# Replacements in a minibinder against an ACT domain-containing protein

The target was an ACT domain-containing protein from a Rhodospirillaceae bacterium.

Target sequence: MSADFHRPQPSSGHNKPTTYDFVVYAEATPDVMPRVLDQFAKRSLVSTRWYSASVDGFAPQLQIDVRVSGVDEHQACHIARCLERLVHVQEVATARG

Starting binder sequence: MSEEEKKKEELAKELMELMKALFQEIYEKMKGKEITPKKMKKYLKKLGVELKGDENHMEYDIDEMSIEEIEEFIEKLKKALEKLKKE

Folding the sequences together gives this model.
């Protein structure tokens, strides 16, 4: 006799907190790094990984990757829009971790 | 949540606040200049903070670090911040 008893469950909140990577493309100005970090810090969110790299192109650009846990898809989209509004930020992408 | 996971979360919060403060102080010193990961790494290394990466990037990932390593990193960040504030 199989003990495989199925019951409905919501898809969210079943395991570890959701992790998102935010990828920010910005002009290489000195104020962009602290402003990007502030978007997470002011929401009491904690970054566990920081990555930044120079990106070649028409103008000097900076790629900034920040990993954050405890953020759902709705919050991630909202934060991404806030990041896009920062001065010198050109593009923001999110990836579920 | 285990005691170790709770401790790492607390340390990660402190680390992020220190990194933000450090970037803000470096920004004040670097106004009007281009800043790149290479230049930031050199400046941080001068202050006693060494991040992973090559000439084109810098990074840290606390999930790959022990609690002792994170605590040592935090202490170096505090010292670097003190050096910048004295300048």
């Amino acid at each position: 006799m199989s003990a495989d008893f199925h019951r409905p469950q919501p898809s969210s909140g079943h395991n570890k907190p959701t992790t998102y990577d935010f990828v920010v493309y910005a002009e290489a100005t000195p104020d962009v790094m602290p402003r990007v970090l502030d978007q997470f810090a002011k929401r009491s969110l904690v970054s566990t990984r920081w990555y930044s790299a120079s990106v070649d192109g028409f103008a000097p650009q900076l790629q900034i990757d920040v990993r954050v846990s405890g953020v759902d898809e709705h919050q991630a989209c909202h934060i991404a829009r806030c990041l896009e509004r920062l001065v010198h930020v050109q593009e923001v992408a999110t990836a579920r971790g | 949540m285990s005691e170790e996971e709770k401790k790492k979360e607390e340390l990660a919060k402190e680390l992020m606040e220190l990194m933000k403060a450090l970037f803000q102080e470096i920004y004040e010193k670097m106004k009007g200049k281009e800043i790149t990961p290479k230049k930031m790494k050199k400046y941080l290394k001068k202050l006693g903070v060494e991040l992973k990466g090559d000439e084109n990037h810098m990074e840290y990932d606390i999930d790959e670090m022990s609690i002792e390593e994170i605590e040592e990193f935090i202490e170096k960040l505090k010292k670097a911040l003190e050096k910048l504030k004295k300048e």

All structures here, and all gains, losses and neutral effects, were computed rather than measured.

## Step 1: F23N

Binder F23, in helix 1, lay against target M33, P34, L37 and W50. F23N was predicted to weaken binding, and the starting sequence remained the working design.

N23 reached only target M33, and binder M16, P37 and M58 also lost some packing. A small polar amide probably could not cover this hydrophobic patch as the aromatic ring had.

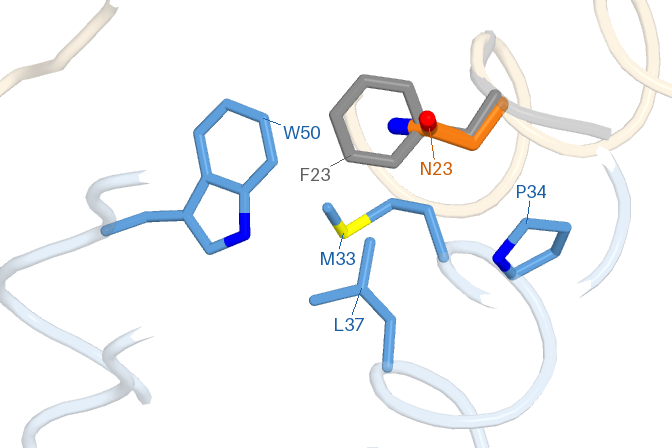
F23N, with the old side chain in gray, the new one in orange, and target M33, P34, L37 and W50 in blue. Dashes in these pictures mark polar contacts in a single prediction; some don't hold up in repeat predictions, and the text doesn't count them.

## Step 2: A12G

Binder A12, in helix 1, only grazed target V46. When it came to A12G, predicted binding stayed about where it was, and alanine was retained.

G12 was similarly marginal to target V46, suggesting that the methyl group had added little.

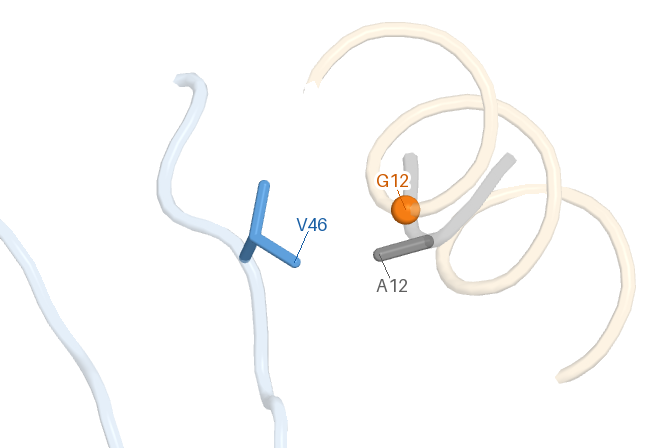
A12G beside target V46.

## Step 3: M58T

Binder M58, in the strand, rested on target M33 and shared a backbone hydrogen bond with target S52. As I read the prediction, M58T was a loss for binding, and it was dropped.

The variant could not be placed reliably on the target, so its contacts were unknown. Threonine generally suits strands, but may have lacked the nonpolar reach of methionine.

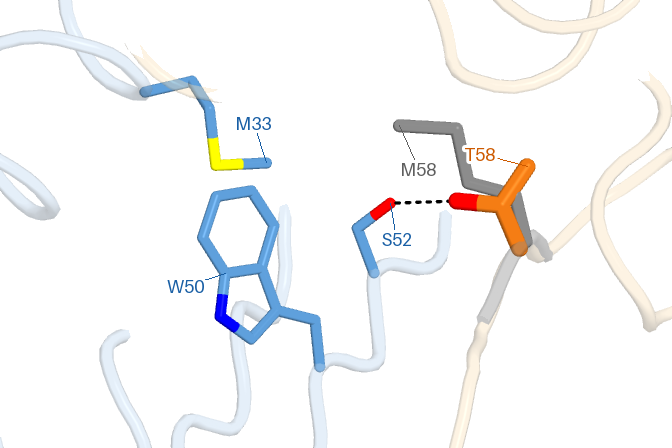
M58T with target M33, W50 and S52.

## Step 4: K20N

Binder K20, in helix 1, lay along target L37 and D38 and formed a salt bridge with the latter. Predicted binding by the K20N variant trailed that of the working design, so lysine stayed.

No dependable arrangement of the complex emerged. Asparagine lacks both the positive charge and the long aliphatic stem of lysine, and either could have mattered.

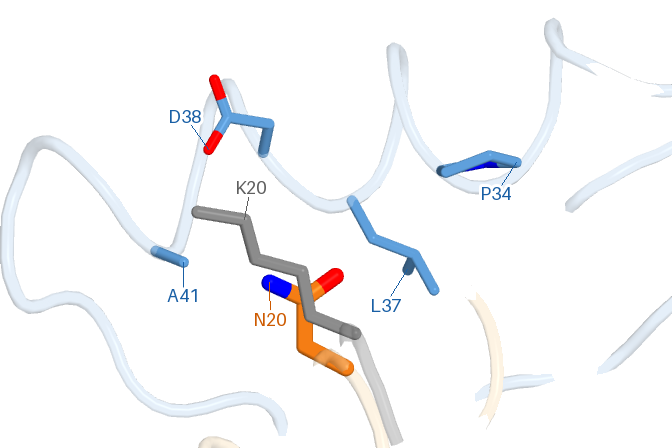
K20N with target P34, L37, D38 and A41.

## Step 5: K20F+M58A

These replacements changed binder K20, the salt-bridge partner of target D38, and binder M58, which touched target M33. I'd call K20F+M58A a predicted loser for binding, and neither replacement was kept.

F20 contacted target L37, D38 and A41 without a salt bridge. A58 held the backbone bond to target S52 and touched target W50 instead of M33. Binder L51 also met target W50, while binder M16 lost target L37, A41 and V46. The new packing apparently did not repay the losses, though the cost could not be assigned to either replacement alone.

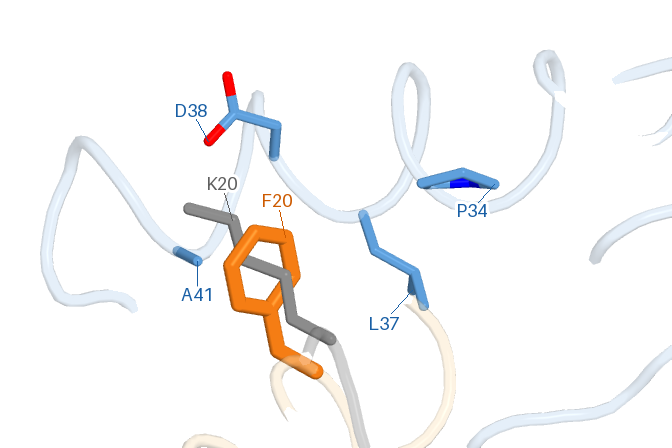
K20F with target P34, L37, D38 and A41.

## Step 6: D63N

Binder D63, in the loop after the strand, made only glancing contact with target T48. With D63N, the complex was expected to form about as readily, and the working design stood.

N63 remained at the fringe of target T48, so the negative charge seemed dispensable. Binder P37 lost its packing against target S52 at no evident cost.

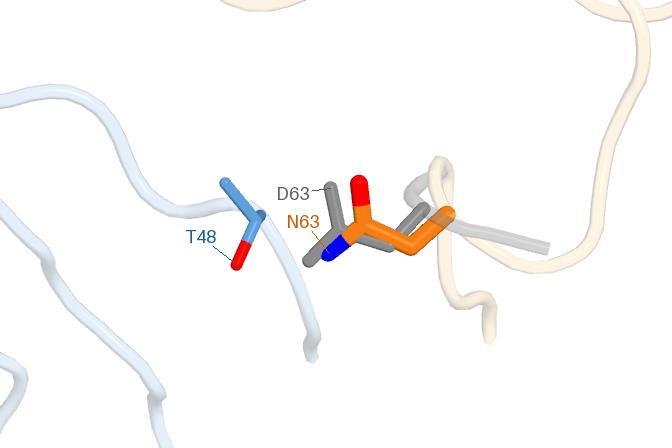
D63N beside target T48.

## Step 7: K13A

Binder K13, in helix 1, leaned on target V46. K13A left computed binding essentially unchanged and was not carried forward.

A13 scarcely reached target V46, and binder P37 again lost target S52. The packing supplied by this lysine probably contributed little.

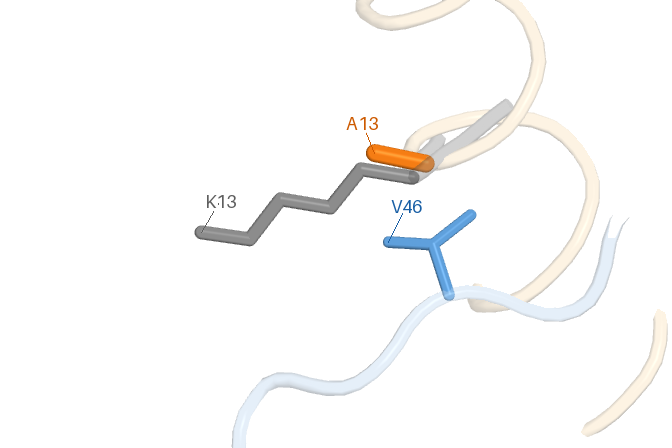
K13A beside target V46.

## Step 8: K33V

Binder K33, in the loop after helix 1, just brushed target P30. As for K33V, modelled binding held roughly level, and lysine was retained.

V33 also only brushed target P30, while binder P37 slipped from target S52. The position was probably too peripheral for a hydrophobic side chain to bury useful surface.

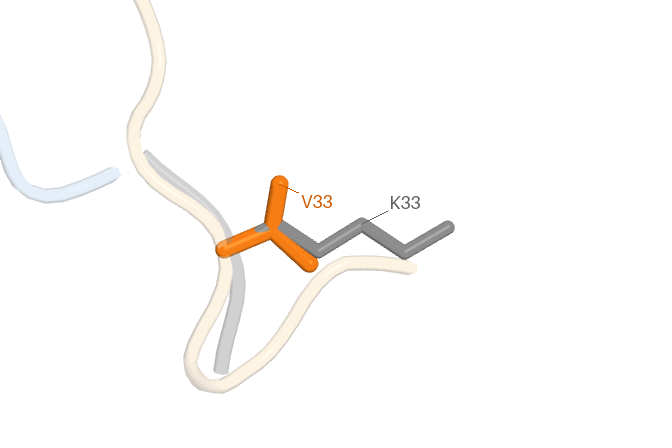
K33V, with no target residue close enough to be drawn.

## Step 9: F23I

The ring of binder F23 covered target M33, P34, L37 and W50. The way I saw it, F23I was a predicted loss for binding, and it was set aside.

The variant's position on the target was uncertain. Since both asparagine and isoleucine fell short, I inferred that the site needed the size or flat shape of the ring, beyond hydrophobicity alone.

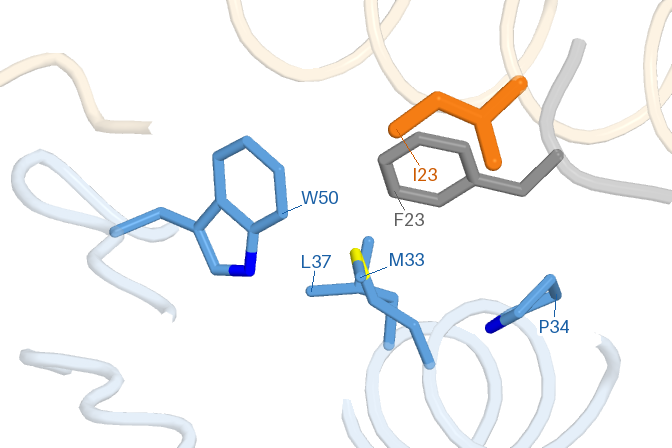
F23I with target M33, P34, L37 and W50.

## Step 10: N56H

Binder N56, in the loop entering the strand, made a backbone hydrogen bond with target S54. Computed binding by the N56H variant resembled that of the working design, which stayed in place.

H56 preserved the bond, although binder P37 lost contact with target S52. A bond between backbones plausibly depended little on the side chain.

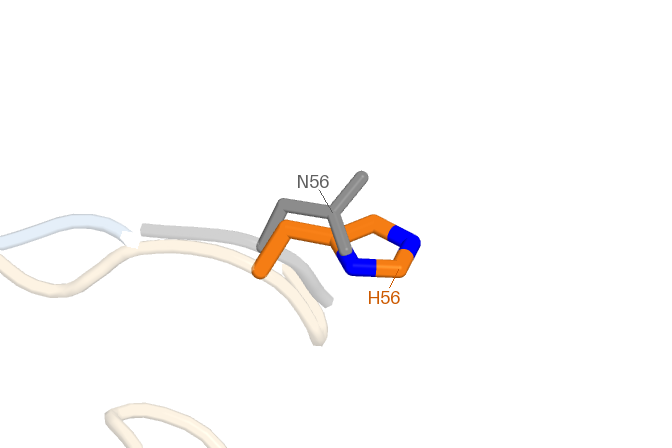
N56H, with no target residue near enough to be shown.

## Step 11: D63E

Binder loop residue D63 hardly touched target T48. I'd call D63E neutral for predicted binding, and it was not adopted.

The longer E63 packed against and hydrogen-bonded to target T48, and formed a salt bridge with target R67. These added contacts did not explain the flat result. The cost of desolvating and ordering a flexible charged side chain may have offset them.

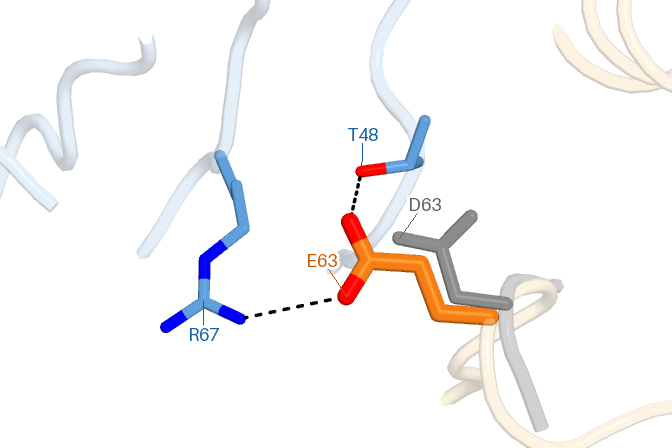
D63E with target T48 and R67.

## Step 12: I35M+L51M

Binder I35, in the loop before helix 2, rested on target P30 and made a backbone hydrogen bond with target A28. Binder L51, in a later loop, had no lasting target contact. With I35M+L51M, the complex was predicted to form more readily, and this variant became the working design.

M35 kept the same contacts, M51 had no steady ones, and binder M30 now reached target P30. The flexible methionines may have let the binder settle more closely around that proline, but neither replacement was tested alone.

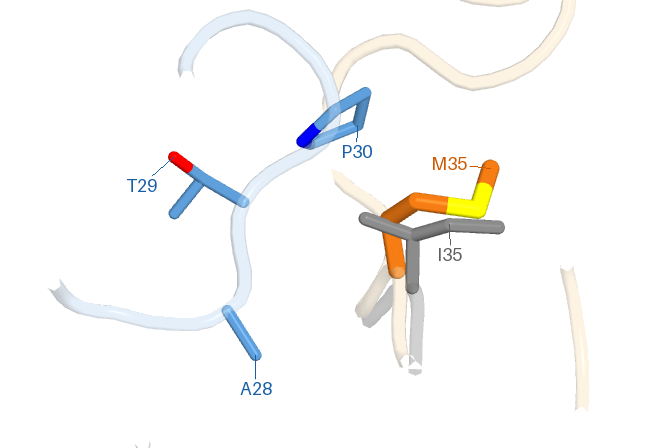
I35M with target A28, T29 and P30.

## Step 13: H57Q

Binder H57, in the strand, sat against target Y51 and A53. H57Q strengthened modelled binding and joined the working design.

Q57 gave up target A53 but still packed against target Y51 and now hydrogen-bonded to it. Neighbouring binder M58 gained further hydrogen bonding to target S52. The flexible amide probably found a polar partner more easily than the ring had, improving the fit between the strands.

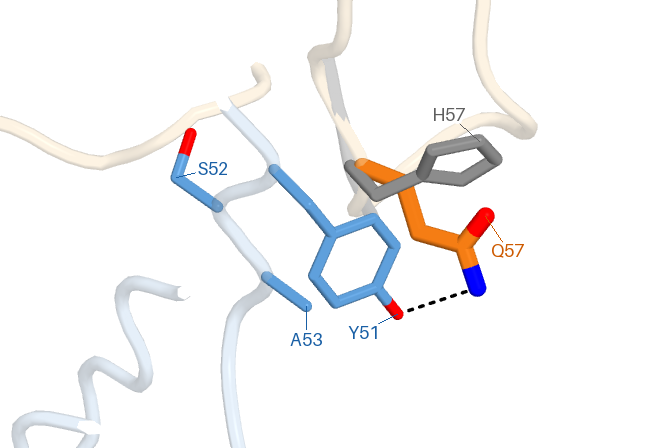
H57Q with target Y51, S52 and A53.

## Step 14: F23K+M35I

Binder F23 contacted target M33, P34, L37 and W50, while binder M35 met target A28 and P30. When it came to F23K+M35I, predicted binding got far worse, and the pair was discarded.

No trustworthy model of the complex resulted. Placing a charge on the hydrophobic patch was a likely cause, consistent with the other replacements of F23. However, M35I also undid part of step 12, and the effects were not separated.

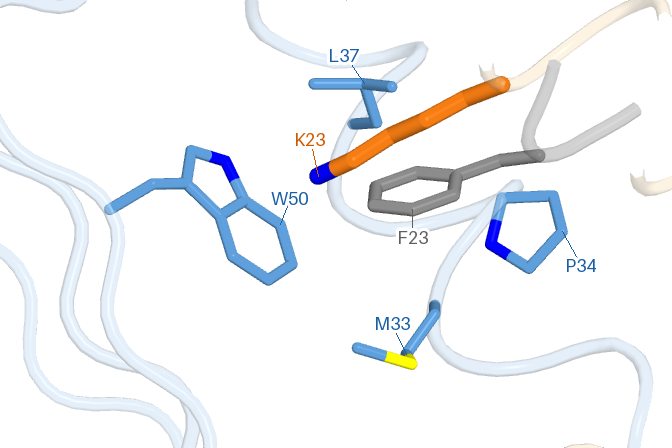
F23K with target M33, P34, L37 and W50.

## Step 15: D61E

In the working design, binder strand residue D61 lay against target R49 and formed salt bridges with target R49 and R67. To my reading, D61E was a computed loss for binding, so aspartate stayed.

E61 still touched target R49, but the salt bridges were gone. With the charge unchanged, the extra methylene had probably moved the carboxylate out of position.

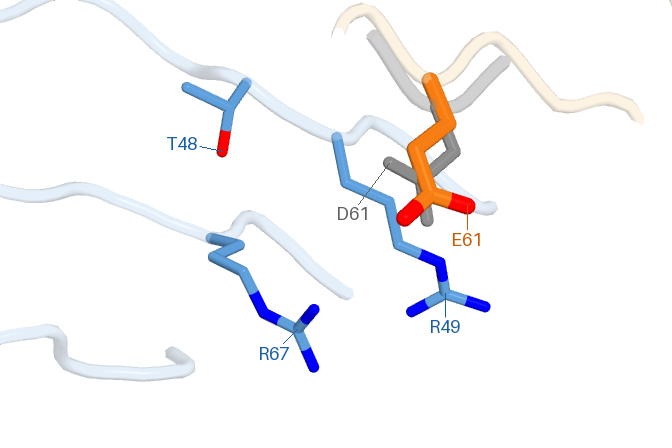
D61E with target T48, R49 and R67.

## Step 16: Y27A

Binder Y27, late in helix 1, pressed against target P30 and D31. Predicted binding by the Y27A variant surpassed that of the working design, and the replacement was carried forward.

A27 kept target P30 but not D31. Binder M19 gained contact with target L37 and binder Q24 with target P34, while binder M16 lost target L45. Removing the bulky ring may have let helix 1 seat better against the target helix.

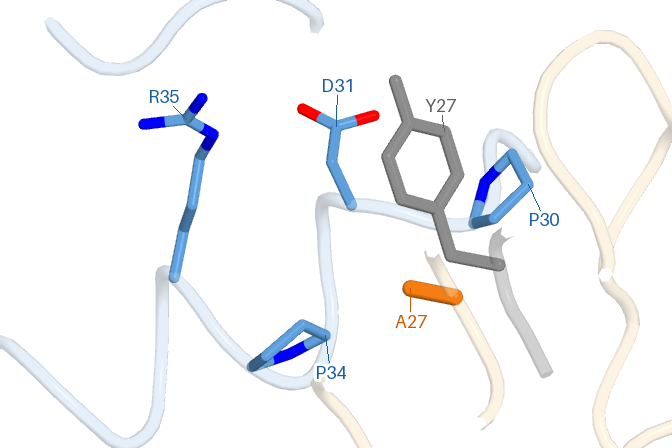
Y27A with target P30, D31, P34 and R35.

## Step 17: K33Q

Binder loop residue K33 now skimmed target A28, T29 and P30. I'd call K33Q neutral for modelled binding, and it was not kept.

Q33 skimmed the same residues. Together with K33V, this suggested that neither charge nor polarity mattered much here.

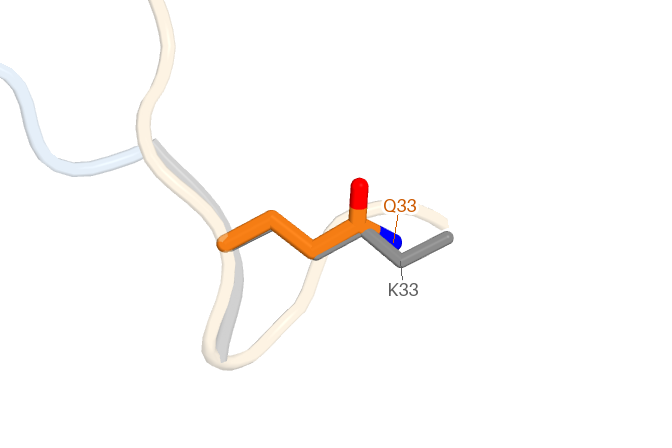
K33Q, with no target residue close enough to appear.

## Step 18: K7R+Y43E

Binder K7, in helix 1, and Y43, in helix 2, had no persistent contact with the target. After K7R+Y43E, the complex was expected to form about as readily as before, and the working design was unchanged.

Neither R7 nor E43 engaged the target steadily, which probably explained why the pair was tolerated.

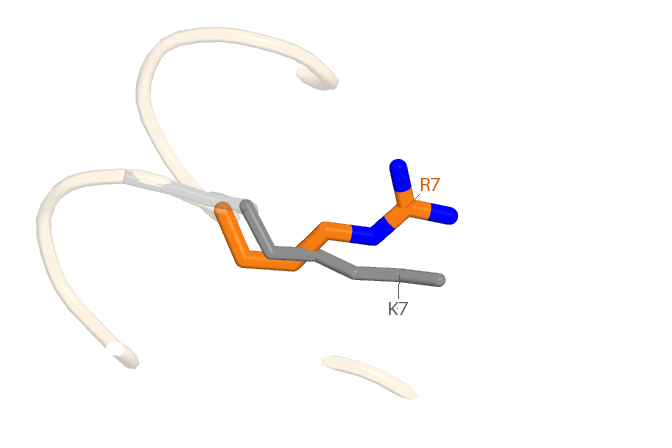
K7R, with no target residue near enough to be drawn.

## Step 19: M1P

Binder M1, at the N-terminus, made no stable target contact. M1P left predicted binding about the same and was not adopted.

P1 found no steady partner either, so stiffening this end of the chain likely had little bearing on the interface.

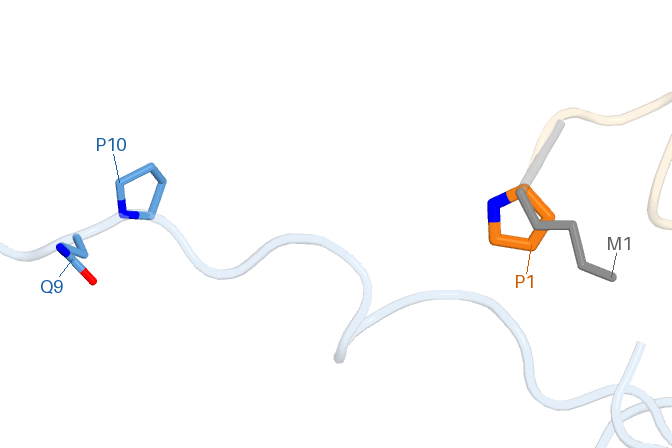
M1P with target Q9 and P10.

## The final design

The best design was the one reached in step 16, carrying Y27A+I35M+L51M+H57Q. Its predicted binding was far better than that of the starting design, and its interface was modelled with confidence.

Final binder sequence: MSEEEKKKEELAKELMELMKALFQEIAEKMKGKEMTPKKMKKYLKKLGVEMKGDENQMEYDIDEMSIEEIEEFIEKLKKALEKLKKE

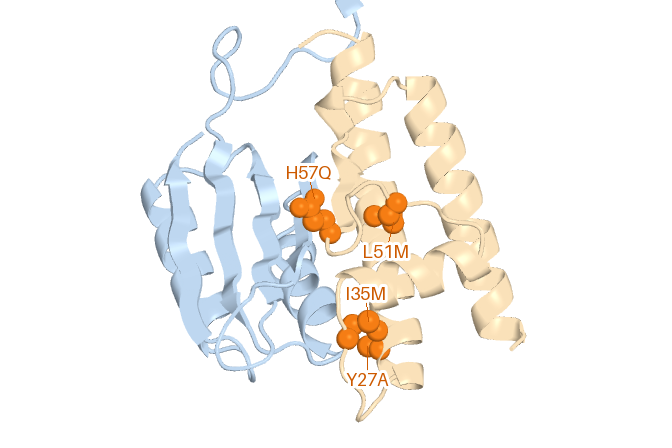
The final complex, with the target in pale blue, the binder in pale orange, and side chains that differ from the start as orange spheres.

## What this target wants from a binder

The predictions favored a binder helix covering the hydrophobic patch of target M33, P34, L37 and W50, anchored by phenylalanine at binder position 23. Binder M16 and M19 added nonpolar packing, and the long, positive K20 paired with target D38. Near target P30, a small alanine at binder position 27 was preferred to tyrosine. Methionines at binder positions 35 and 51 were favored as a pair.

The favored designs also laid a strand along the target's own, with backbone bonds from binder residues 56, 58, 60 and 62 to target S54, S52, W50 and T48. Here the preferred binder side chains were a hydrogen-bonding glutamine at 57 for target Y51, a long nonpolar methionine at 58 for target M33, and a short aspartate at 61, which joined binder E59 in pairing with target R49.

The predictions argued against giving up the ring at binder position 23, putting short polar residues at 20 or 58, or lengthening the acid at 61. The replacements tried at binder positions 1, 7, 12, 13, 33, 43, 56 and 63 made little computed difference, even where they added contacts.